Biochemist: The target is the cell division protein ZapA from Gammaproteobacteria, and the binder is an antibody Fv, numbered sequentially along each chain. Every structure and outcome here is computed by a prediction model, not measured, so real binding may differ.
Target sequence: MSQPLTVSLRILDKEYQVACPPEERYNLEEAARHLDATMRDIRNRGKVIGLERIAVMAALNISHEMLISKRQQQQLSGEQQQQINELNQRLDQALARQQE
Starting design: VH: EVKLHQSGAELVNPGASVKISCKAPGYFLAFFAIEWVKQRPGHGLEWIGEILLDDGDTNYNEKFKDKATFTADTSSNTAYMQLSSLTSDDSAVYYCAKLHKGYWGQGTTVTVSS VL: DIELTQSPSSMYASLGERVTITCKASQDVEGFLNWFQQKPGKSPKTLIYHADLLADGVPSRFSGSGSGQDYSLIISSLEFEDMGIYYCLQSFNGLSTFGGGTKLELK

Predicted complex (target, then binder):
């Protein structure tokens, strides 16, 4: 198990120190850039004032996107499983014909 | 997958108006804008403006301020763009998009004839 | 209005070549800059948002960089499927502007 790093993240012009395993540093920094981008979009529109409100709205937007992505992934997995089942049926039929 | 679905192609007379719909299925949270983009044949992309679905607030490119009008129906998650006083220069493909997140409608072709 | 100047307006490149397209804004757009790819008869496709964030499903050979007024789209190793027209867009202060486009053709 790797010793944790302290990673410095800049989100909405503020610095945060976050501990993470070294192997996760890239993923953490990518997540921070995505959060920062979402929070900057909300601030840029000028309708939400205050860091807490901007952060809550960013979290809602990111959560919404995650739930949509999860639903789409579940649909794809179901379609792939059906294709696998159909291939297995064809293989079973081919193997049965060889035994005849 | 999040998809924007636009109304079909329009063939209209000069001077008429047309209203294009853009359906955004699912739940859109606050501070998402639906943006409208024009592309004439053989030309680049032009930003027309945007409407925020939560409160109906709008921003227009000055070039299109007297041409385009945006509305939205939050109960159906649908945005609309009305183009008025159509001329041949308005013949184009019109896209709705969520440009900050990269979702694009399929485009609506408007052809202004004589 | 914030003007975006894309360079070059068109270019030829070979497969495997590193391609750089630039977009210069008339003022600081604070990283509110997106890149799109459009193939004939198709809707545009988002490649990069917020200057350097890769959109879902876009190959890792695409990257973005820049800040302030100067932004770049980079294709590290050109592929056949990368032919098309590339646009930048700024969205600072709620009034967006597209660049003029860059047509990328196979040499």
């Amino acid at each position: 198990m790797s010793q944790p790093l302290t990673v410095s993240l800049r989100i909405l012009d503020k610095e945060y120190q976050v501990a993470c395993p070294p192997e996760e540093r890239y993923n953490l920094e990518e997540a921070a850039r995505h959060l920062d981008a979402t929070m900057r979009d909300i601030r840029n529109r000028g309708k939400v004032i205050g860091l807490e409100r901007i952060a809550v709205m960013a979290a809602l937007n990111i959560s919404h996107e995650m739930l949509i992505s999860k639903r789409q992934q579940q649909q794809l997995s179901g379609e792939q499983q059906q294709q696998i089942n159909e291939l297995n049926q064809r293989l079973d039929q081919a193997l049965a014909r060889q035994q005849e | 997958e999040v998809k924007l679905h636009q109304s079909g192609a329009e063939l209209v007379n000069p001077g008429a108006s047309v209203k294009i719909s853009c359906k955004a299925p699912g739940y859109f949270l606050a501070f998402f804008a639906i943006e409208w983009v024009k592309q004439r044949p053989g030309h680049g992309l032009e930003w027309i403006g945007e409407i925020l679905l939560d409160d109906g607030d709008t921003n227009y490119n000055e070039k299109f301020k007297d041409k385009a009008t945006f509305t939205a129906d939050t109960s159906s998650n649908t945005a609309y763009m009305q183009l008025s006083s159509l001329t041949s220069d308005d013949s184009a493909v019109y896209y709705c998009a969520k440009l900050h997140k990269g979702y694009w409608g399929q485009g609506t072709t408007v052809t202004v004839s004589s | 209005d914030i003007e975006l100047t894309q360079s070059p307006s068109s270019m030829y490149a070979s497969l495997g070549e590193r391609v750089t397209i630039t977009c210069k804004a008339s003022q600081d757009v604070e990283g509110f800059l997106n890149w799109f790819q459009q193939k004939p008869g198709k809707s545009p496709k988002t490649l990069i948002y917020h200057a350097d964030l890769l959109a879902d499903g876009v190959p890792s050979r695409f990257s973005g960089s820049g800040s302030g007024q100067d932004y770049s789209l980079i294709i590290s190793s050109l592929e056949f499927e990368d032919m098309g027209i590339y646009y930048c867009l700024q969205s600072f202060n709620g009034l967006s502007t597209f660049g003029g486009g860059t047509k990328l053709e196979l040499k």
The first variant changes two residues in the first heavy-chain CDR: heavy-chain L29->W and F31->H. In the reference, L29 packs against ZapA's N61 and H64, while F31 sits against I42, K47, V48 and M57. What happens?

Structural biologist: Predicted binding is essentially unchanged, so the reference stays. W29 keeps its hold on H64 and adds a hydrogen bond to it, but no longer packs on N61. H31 still lies against K47, V48 and M57 but gives up I42. The gain at one position may offset the loss at the other.

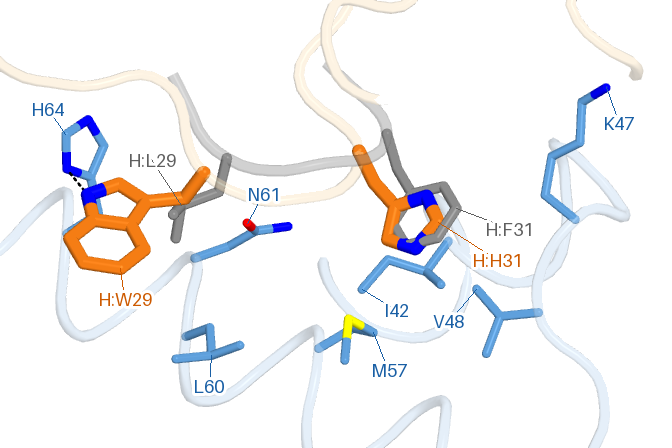
Heavy-chain L29->W and F31->H, with the old side chains in gray, the new ones in orange and ZapA's I42, K47, V48, M57, L60, N61 and H64 in blue. Here and below, any dashes link polar atoms that lie close in one sampled model; only those that persist from model to model count as bonds in the text.

Biochemist: Next, the same loop with polar side chains: heavy-chain Y27->R and L29->N. Y27 only grazes H64, and L29 has the packing I just described. Does the loop tolerate that?

Structural biologist: This variant underperforms the reference in silico and is dropped. R27 makes only slight contact with I68, and N29 is left with a weak touch on N61 and H64. Asparagine is smaller and more polar than leucine, which probably explains the thinner packing, though the two replacements can't be judged separately.

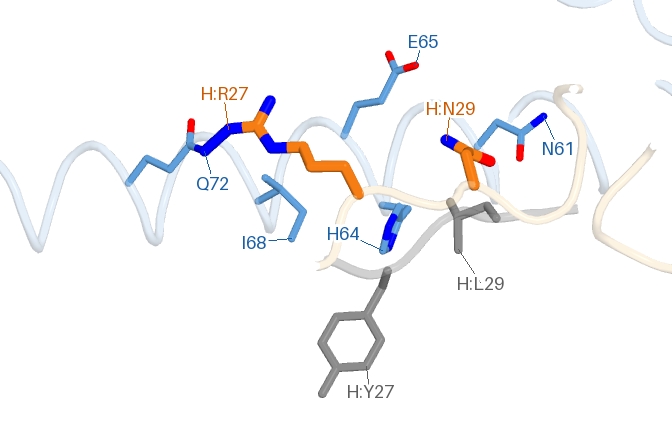
Heavy-chain L29->N and Y27->R near ZapA's N61, H64, E65, I68 and Q72, with the old binder laid onto the new pose.

Biochemist: Now one replacement in each chain's third CDR: heavy-chain H100->F and light-chain N93->A. H100 makes only passing contact with D41 and R45. N93 hydrogen-bonds to N44 through its backbone.

Structural biologist: Predicted affinity rises, and this variant becomes the reference. F100 packs on A37, T38 and the side of D41, a firmer footing on the helix than H100 had. A93 keeps the backbone hydrogen bond to N44, as a bond that doesn't rely on the side chain can. Light-chain H50 lets go of D41, while heavy-chain L52 now also packs on R45. The larger hydrophobic surface of F100 is a likely contributor, but N93->A came with it.

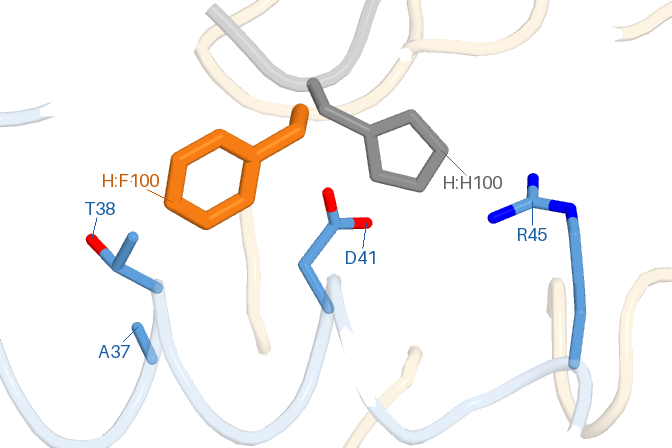
Heavy-chain H100->F beside ZapA's A37, T38, D41 and R45.

Biochemist: With those two in place, consider heavy-chain E50->L and light-chain H50->M, both in second CDRs. E50 forms a salt bridge with R45 and packs on it; H50 packs on A37. Can the interface spare that charge?

Structural biologist: The model sees no clear difference, so the reference is kept. L50 has no steady contact with ZapA, and the salt bridge between heavy-chain D55 and K47 disappears too. On the other side, M50 packs on both A37 and R40, and the backbone of light-chain E30 gains a hydrogen bond to R40. Those light-chain gains may make up for the lost charge pairs.

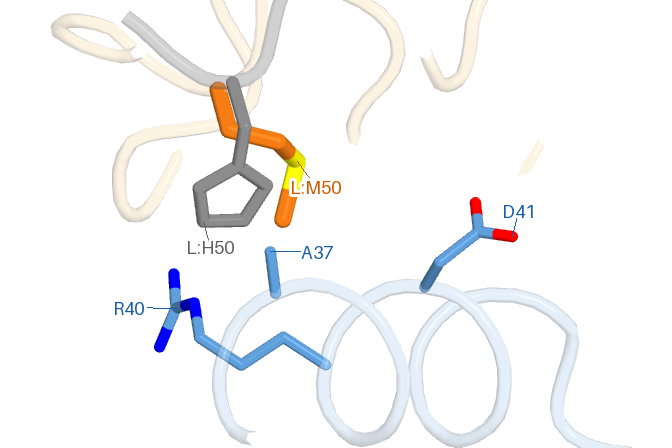
Light-chain H50->M beside ZapA's A37, R40 and D41.

Biochemist: What about heavy-chain Y27->H with light-chain G94->V? Y27 packs on I68 here, and G94, in the third light-chain CDR, lies loosely near N44 and R45.

Structural biologist: This one is predicted to bind far worse, and it is set aside. The two new residues do find partners: H27 packs on H64 and I68 and gains a backbone hydrogen bond to H64, and V94 packs on N44. But the whole antibody shifts on the target. Light-chain F32 leaves N44 for D36, and light-chain E30 ends up near D13, which carries the same negative charge. Valine's extra bulk where glycine had none may help force the shift, though the pairing leaves that open.

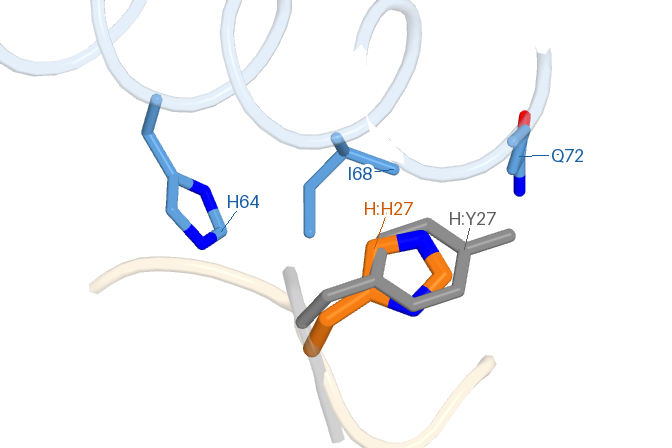
Heavy-chain Y27->H near ZapA's H64, I68 and Q72.

Biochemist: Then two hydrophobic swaps in the third CDRs: heavy-chain L99->F and light-chain F92->L. L99 has no steady contact with the target, and F92 just brushes N44.

Structural biologist: The variant outperforms the reference in silico and replaces it. Yet F99 still has no steady contact and L92 still just brushes N44. The one visible gain is that heavy-chain F31 now packs on V48. The contacts don't really account for the improvement.

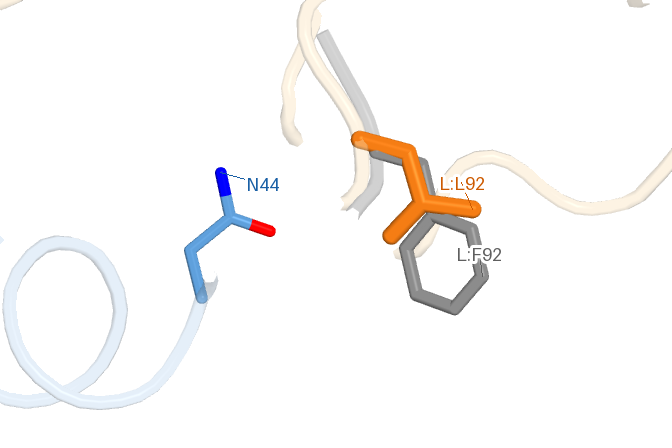
Light-chain F92->L beside ZapA's N44.

Biochemist: On that updated reference, try heavy-chain D55->I and light-chain S91->T. D55 forms a salt bridge with K47, and the S91 backbone hydrogen-bonds to N44.

Structural biologist: Predicted binding holds level, and the reference doesn't change. I55 can't pair with a lysine's charge and has only slight contact with K47. T91 keeps the backbone bond to N44. Heavy-chain D57 now packs on K47 as well, so a neighboring acid probably covers for the missing one.

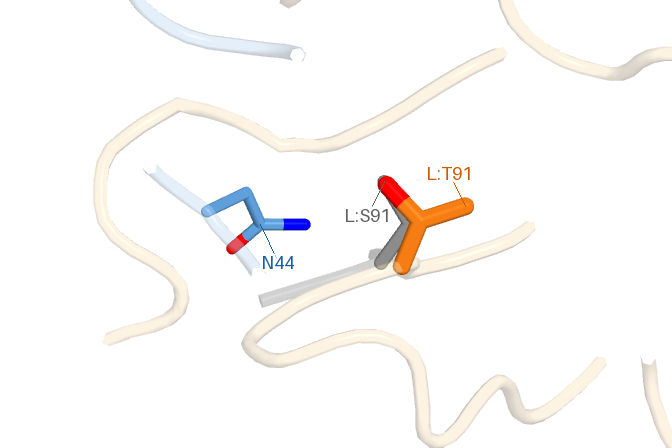
Light-chain S91->T beside ZapA's N44.

Biochemist: Next come neighbors in the second light-chain CDR: light-chain D52->E and L53->F. D52 comes close to R33 without a firm contact, and L53 packs on R33.

Structural biologist: Together they are predicted to stabilize the complex, so both are carried forward. E52 forms a salt bridge with R33, and F53 spreads over R33, H34 and A37. Light-chain Y49 also packs on H34. Glutamate is one carbon longer than aspartate, and phenylalanine is larger than leucine, so each plausibly helps, but their shares can't be separated.

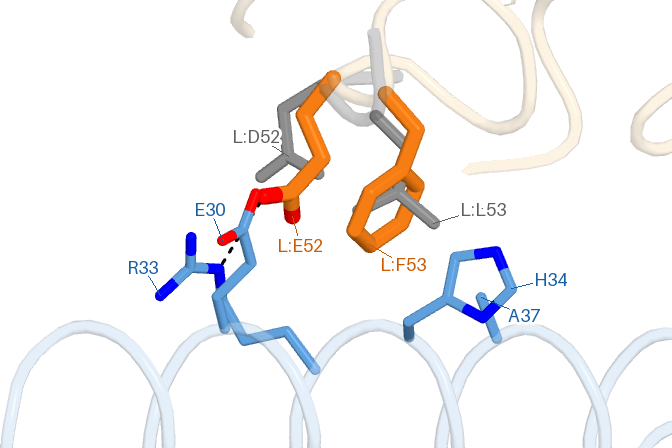
Light-chain L53->F and D52->E beside ZapA's E30, R33, H34 and A37.

Biochemist: Back to the first CDRs, with heavy-chain F31->Y and light-chain F32->G. F31 packs on I42, K47, V48 and M57; F32 packs on R40 and N44.

Structural biologist: Predicted affinity falls, and the reference stands. Y31 holds on to I42 alone, and G32, with no side chain to offer, has no steady contact. The backbone bonds from light-chain S91 and A93 to N44 are lost as well. Removing an aromatic ring from the light chain likely hurts, but Y31's reduced packing may matter too.

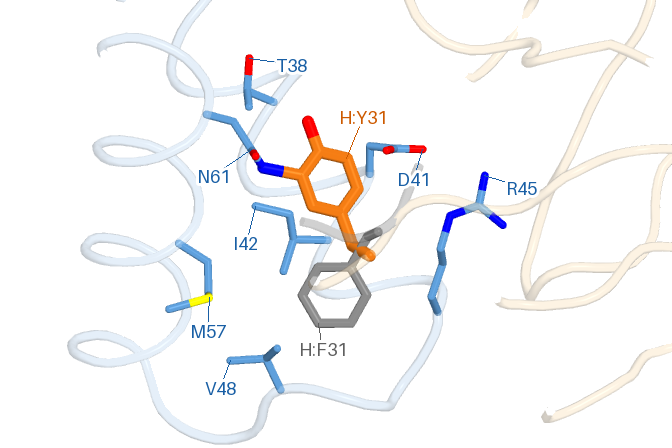
Heavy-chain F31->Y near ZapA's T38, D41, I42, R45, V48, M57 and N61.

Biochemist: Would a bigger ring help at heavy-chain L52, which packs on R45 and K47? The variant is heavy-chain L52->W with light-chain L92->H, where L92 barely reaches N44.

Structural biologist: The complex is predicted to be destabilized, so neither replacement is kept. W52 packs on R45 but not K47, and H92 is no closer to N44 than L92 was. Heavy-chain F31 swings from K47 and V48 toward L60 and N61, and heavy-chain L29 loses H64. Tryptophan's size may be crowding the neighboring loop.

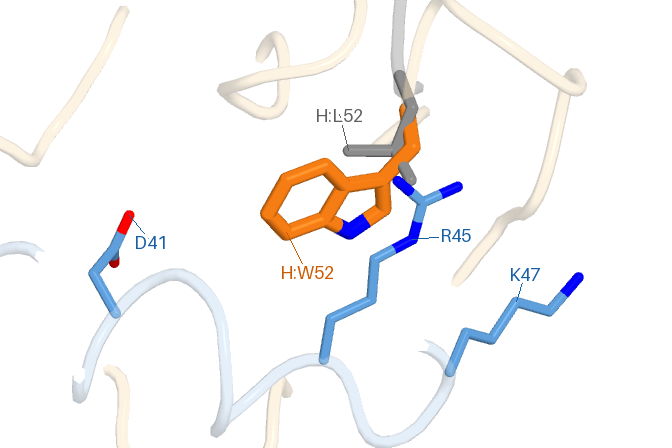
Heavy-chain L52->W beside ZapA's D41, R45 and K47.

Biochemist: How about heavy-chain D57->Y with light-chain L92->Y? D57 makes a salt bridge with K47, and L92 is the same marginal neighbor of N44.

Structural biologist: There is no meaningful change in predicted binding, and the reference remains. Y57 trades the salt bridge for packing on K47, and Y92 still makes only faint contact with N44. A tyrosine ring can lie against a lysine's carbon chain, which may compensate for the lost charge.

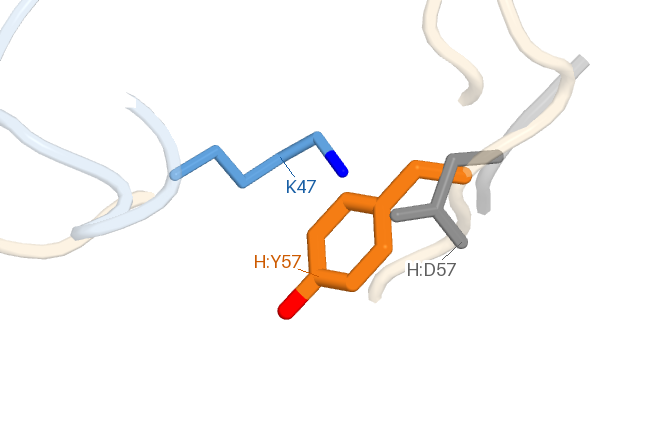
Heavy-chain D57->Y beside ZapA's K47.

Biochemist: Both first-CDR phenylalanines change again, this time to heavy-chain F31->I and light-chain F32->W. Their contacts are as before: I42, K47, V48 and M57 for F31, R40 and N44 for F32.

Structural biologist: The variant is predicted to bind much worse than the reference and goes no further. I31 loses all four partners and only skims R45. W32 packs on R40 and D41 but leaves N44, and the backbone bonds from light-chain S91 and A93 to N44 vanish again. Isoleucine has no aromatic ring to fill F31's place, a probable part of the cost.

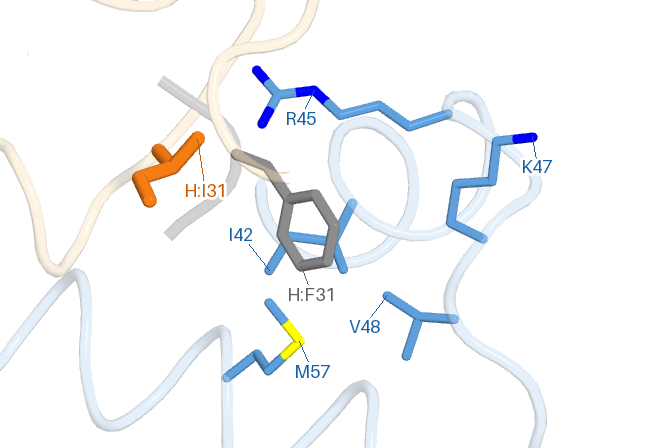
Heavy-chain F31->I near ZapA's I42, R45, K47, V48 and M57.

Biochemist: A milder pair: heavy-chain Y27->T and D57->E. Y27 touches H64 lightly, and D57 bridges to K47.

Structural biologist: The model ranks it level with the reference, which is retained. T27 packs on I68 and makes a backbone hydrogen bond to H64. E57 keeps the salt bridge and packs on K47 too, as expected when one acid replaces another.

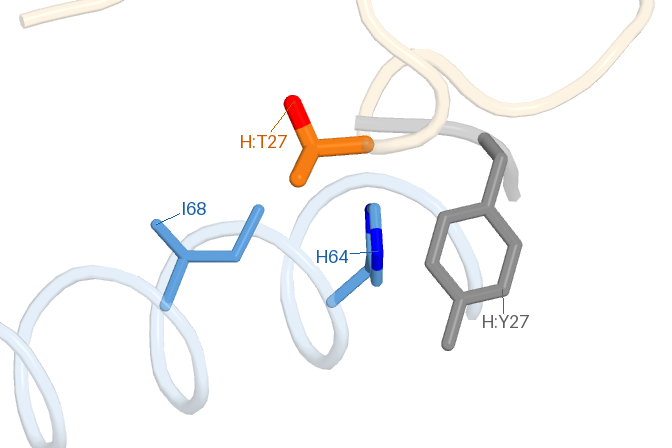
Heavy-chain Y27->T near ZapA's H64 and I68.

Biochemist: Next, heavy-chain Y27->N and F100->V. F100 packs on A37, T38 and D41. Is a smaller hydrophobic residue enough there?

Structural biologist: Predicted binding is reduced, so F100 stays. V100 reaches only D41, and light-chain Y49 loses both its packing and its hydrogen bond with H34. N27 does gain a backbone hydrogen bond to H64. Valine's smaller surface is the likelier problem, though N27 may contribute.

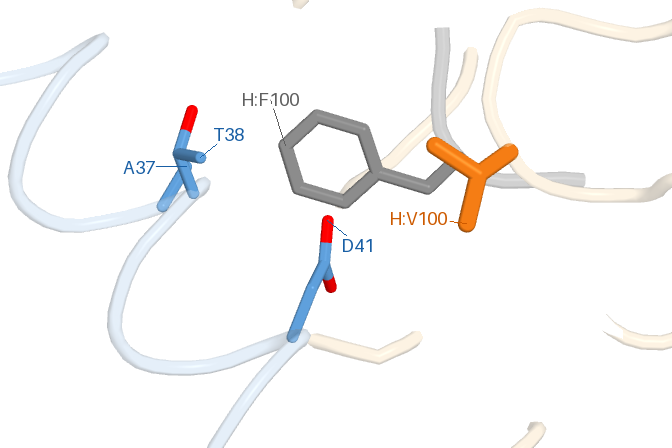
Heavy-chain F100->V beside ZapA's A37, T38 and D41.

Biochemist: And heavy-chain A30->S with light-chain G94->L? A30 packs on M57 and hydrogen-bonds to N61 through its backbone, while G94 sits loosely by N44 and R45.

Structural biologist: This variant underperforms in silico, and the reference is unchanged. L94 packs on R45, but S30 has no steady contact. Heavy-chain F31 comes off K47 and V48, and light-chain F53 comes off A37. One new contact seems a poor trade for several lost ones, whichever replacement is responsible.

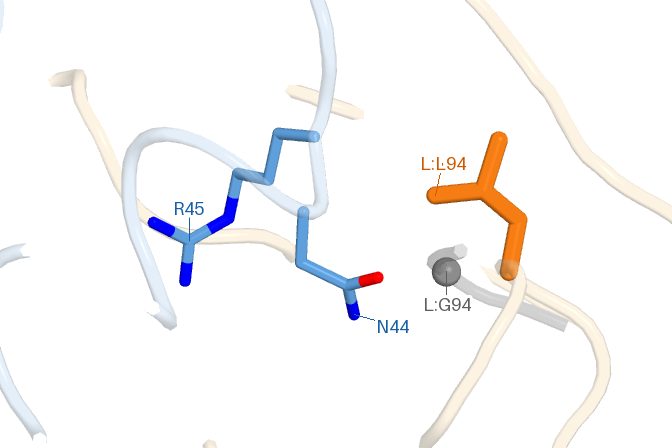
Light-chain G94->L beside ZapA's N44 and R45.

Biochemist: Which sequence stands at the end, and how does it compare with the start?

Structural biologist: It is the reference set by light-chain D52->E and L53->F, which also carries heavy-chain L99->F and H100->F and light-chain F92->L and N93->A. It is predicted to bind far better than the starting design.
Final design: VH: EVKLHQSGAELVNPGASVKISCKAPGYFLAFFAIEWVKQRPGHGLEWIGEILLDDGDTNYNEKFKDKATFTADTSSNTAYMQLSSLTSDDSAVYYCAKFFKGYWGQGTTVTVSS VL: DIELTQSPSSMYASLGERVTITCKASQDVEGFLNWFQQKPGKSPKTLIYHAEFLADGVPSRFSGSGSGQDYSLIISSLEFEDMGIYYCLQSLAGLSTFGGGTKLELK

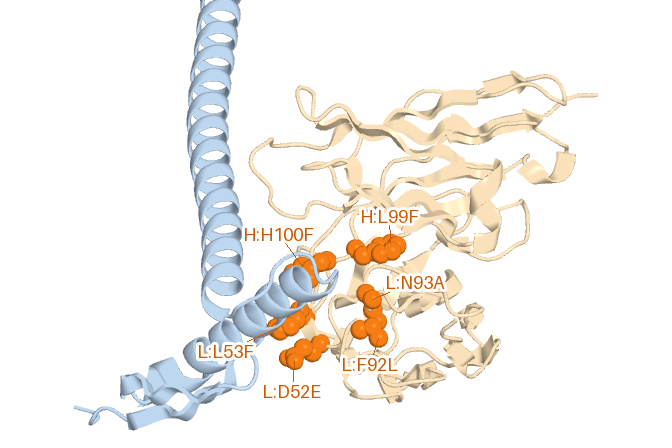
The whole final complex, with ZapA in pale blue, the antibody in pale orange and the side chains that differ from the start as orange spheres.

Biochemist: So what does this target want from a binder?

Structural biologist: The predictions favor aromatic side chains at a few key places. Heavy-chain F31 covers I42, K47, V48 and M57; tyrosine and isoleucine there both came with losses, while histidine held level. Heavy-chain F100 suits A37, T38 and D41 better than valine appears to. Light-chain F53 covers R33, H34 and A37, and light-chain F32 looks better left alone, since glycine and tryptophan both sat in weaker variants.

ZapA's basic residues favor acids opposite them: light-chain E52 for R33, and heavy-chain E50, D55 and D57 for R45 and K47. That heavy-chain cluster looks forgiving, since changing one acid at a time left predicted binding level. Heavy-chain L52 seems to prefer leucine to tryptophan, and L29 a hydrophobic or aromatic residue to asparagine. The backbone bonds from light-chain positions 91 and 93 to N44 survive small side-chain changes, but they disappeared in both variants that altered light-chain F32.

What to avoid, as far as the predictions go, is bulk at light-chain G94, where valine and leucine each appeared in a weaker variant, and loss of the ring at heavy-chain position 100. Most replacements were tested in pairs, so these preferences are best treated as hypotheses to test one residue at a time.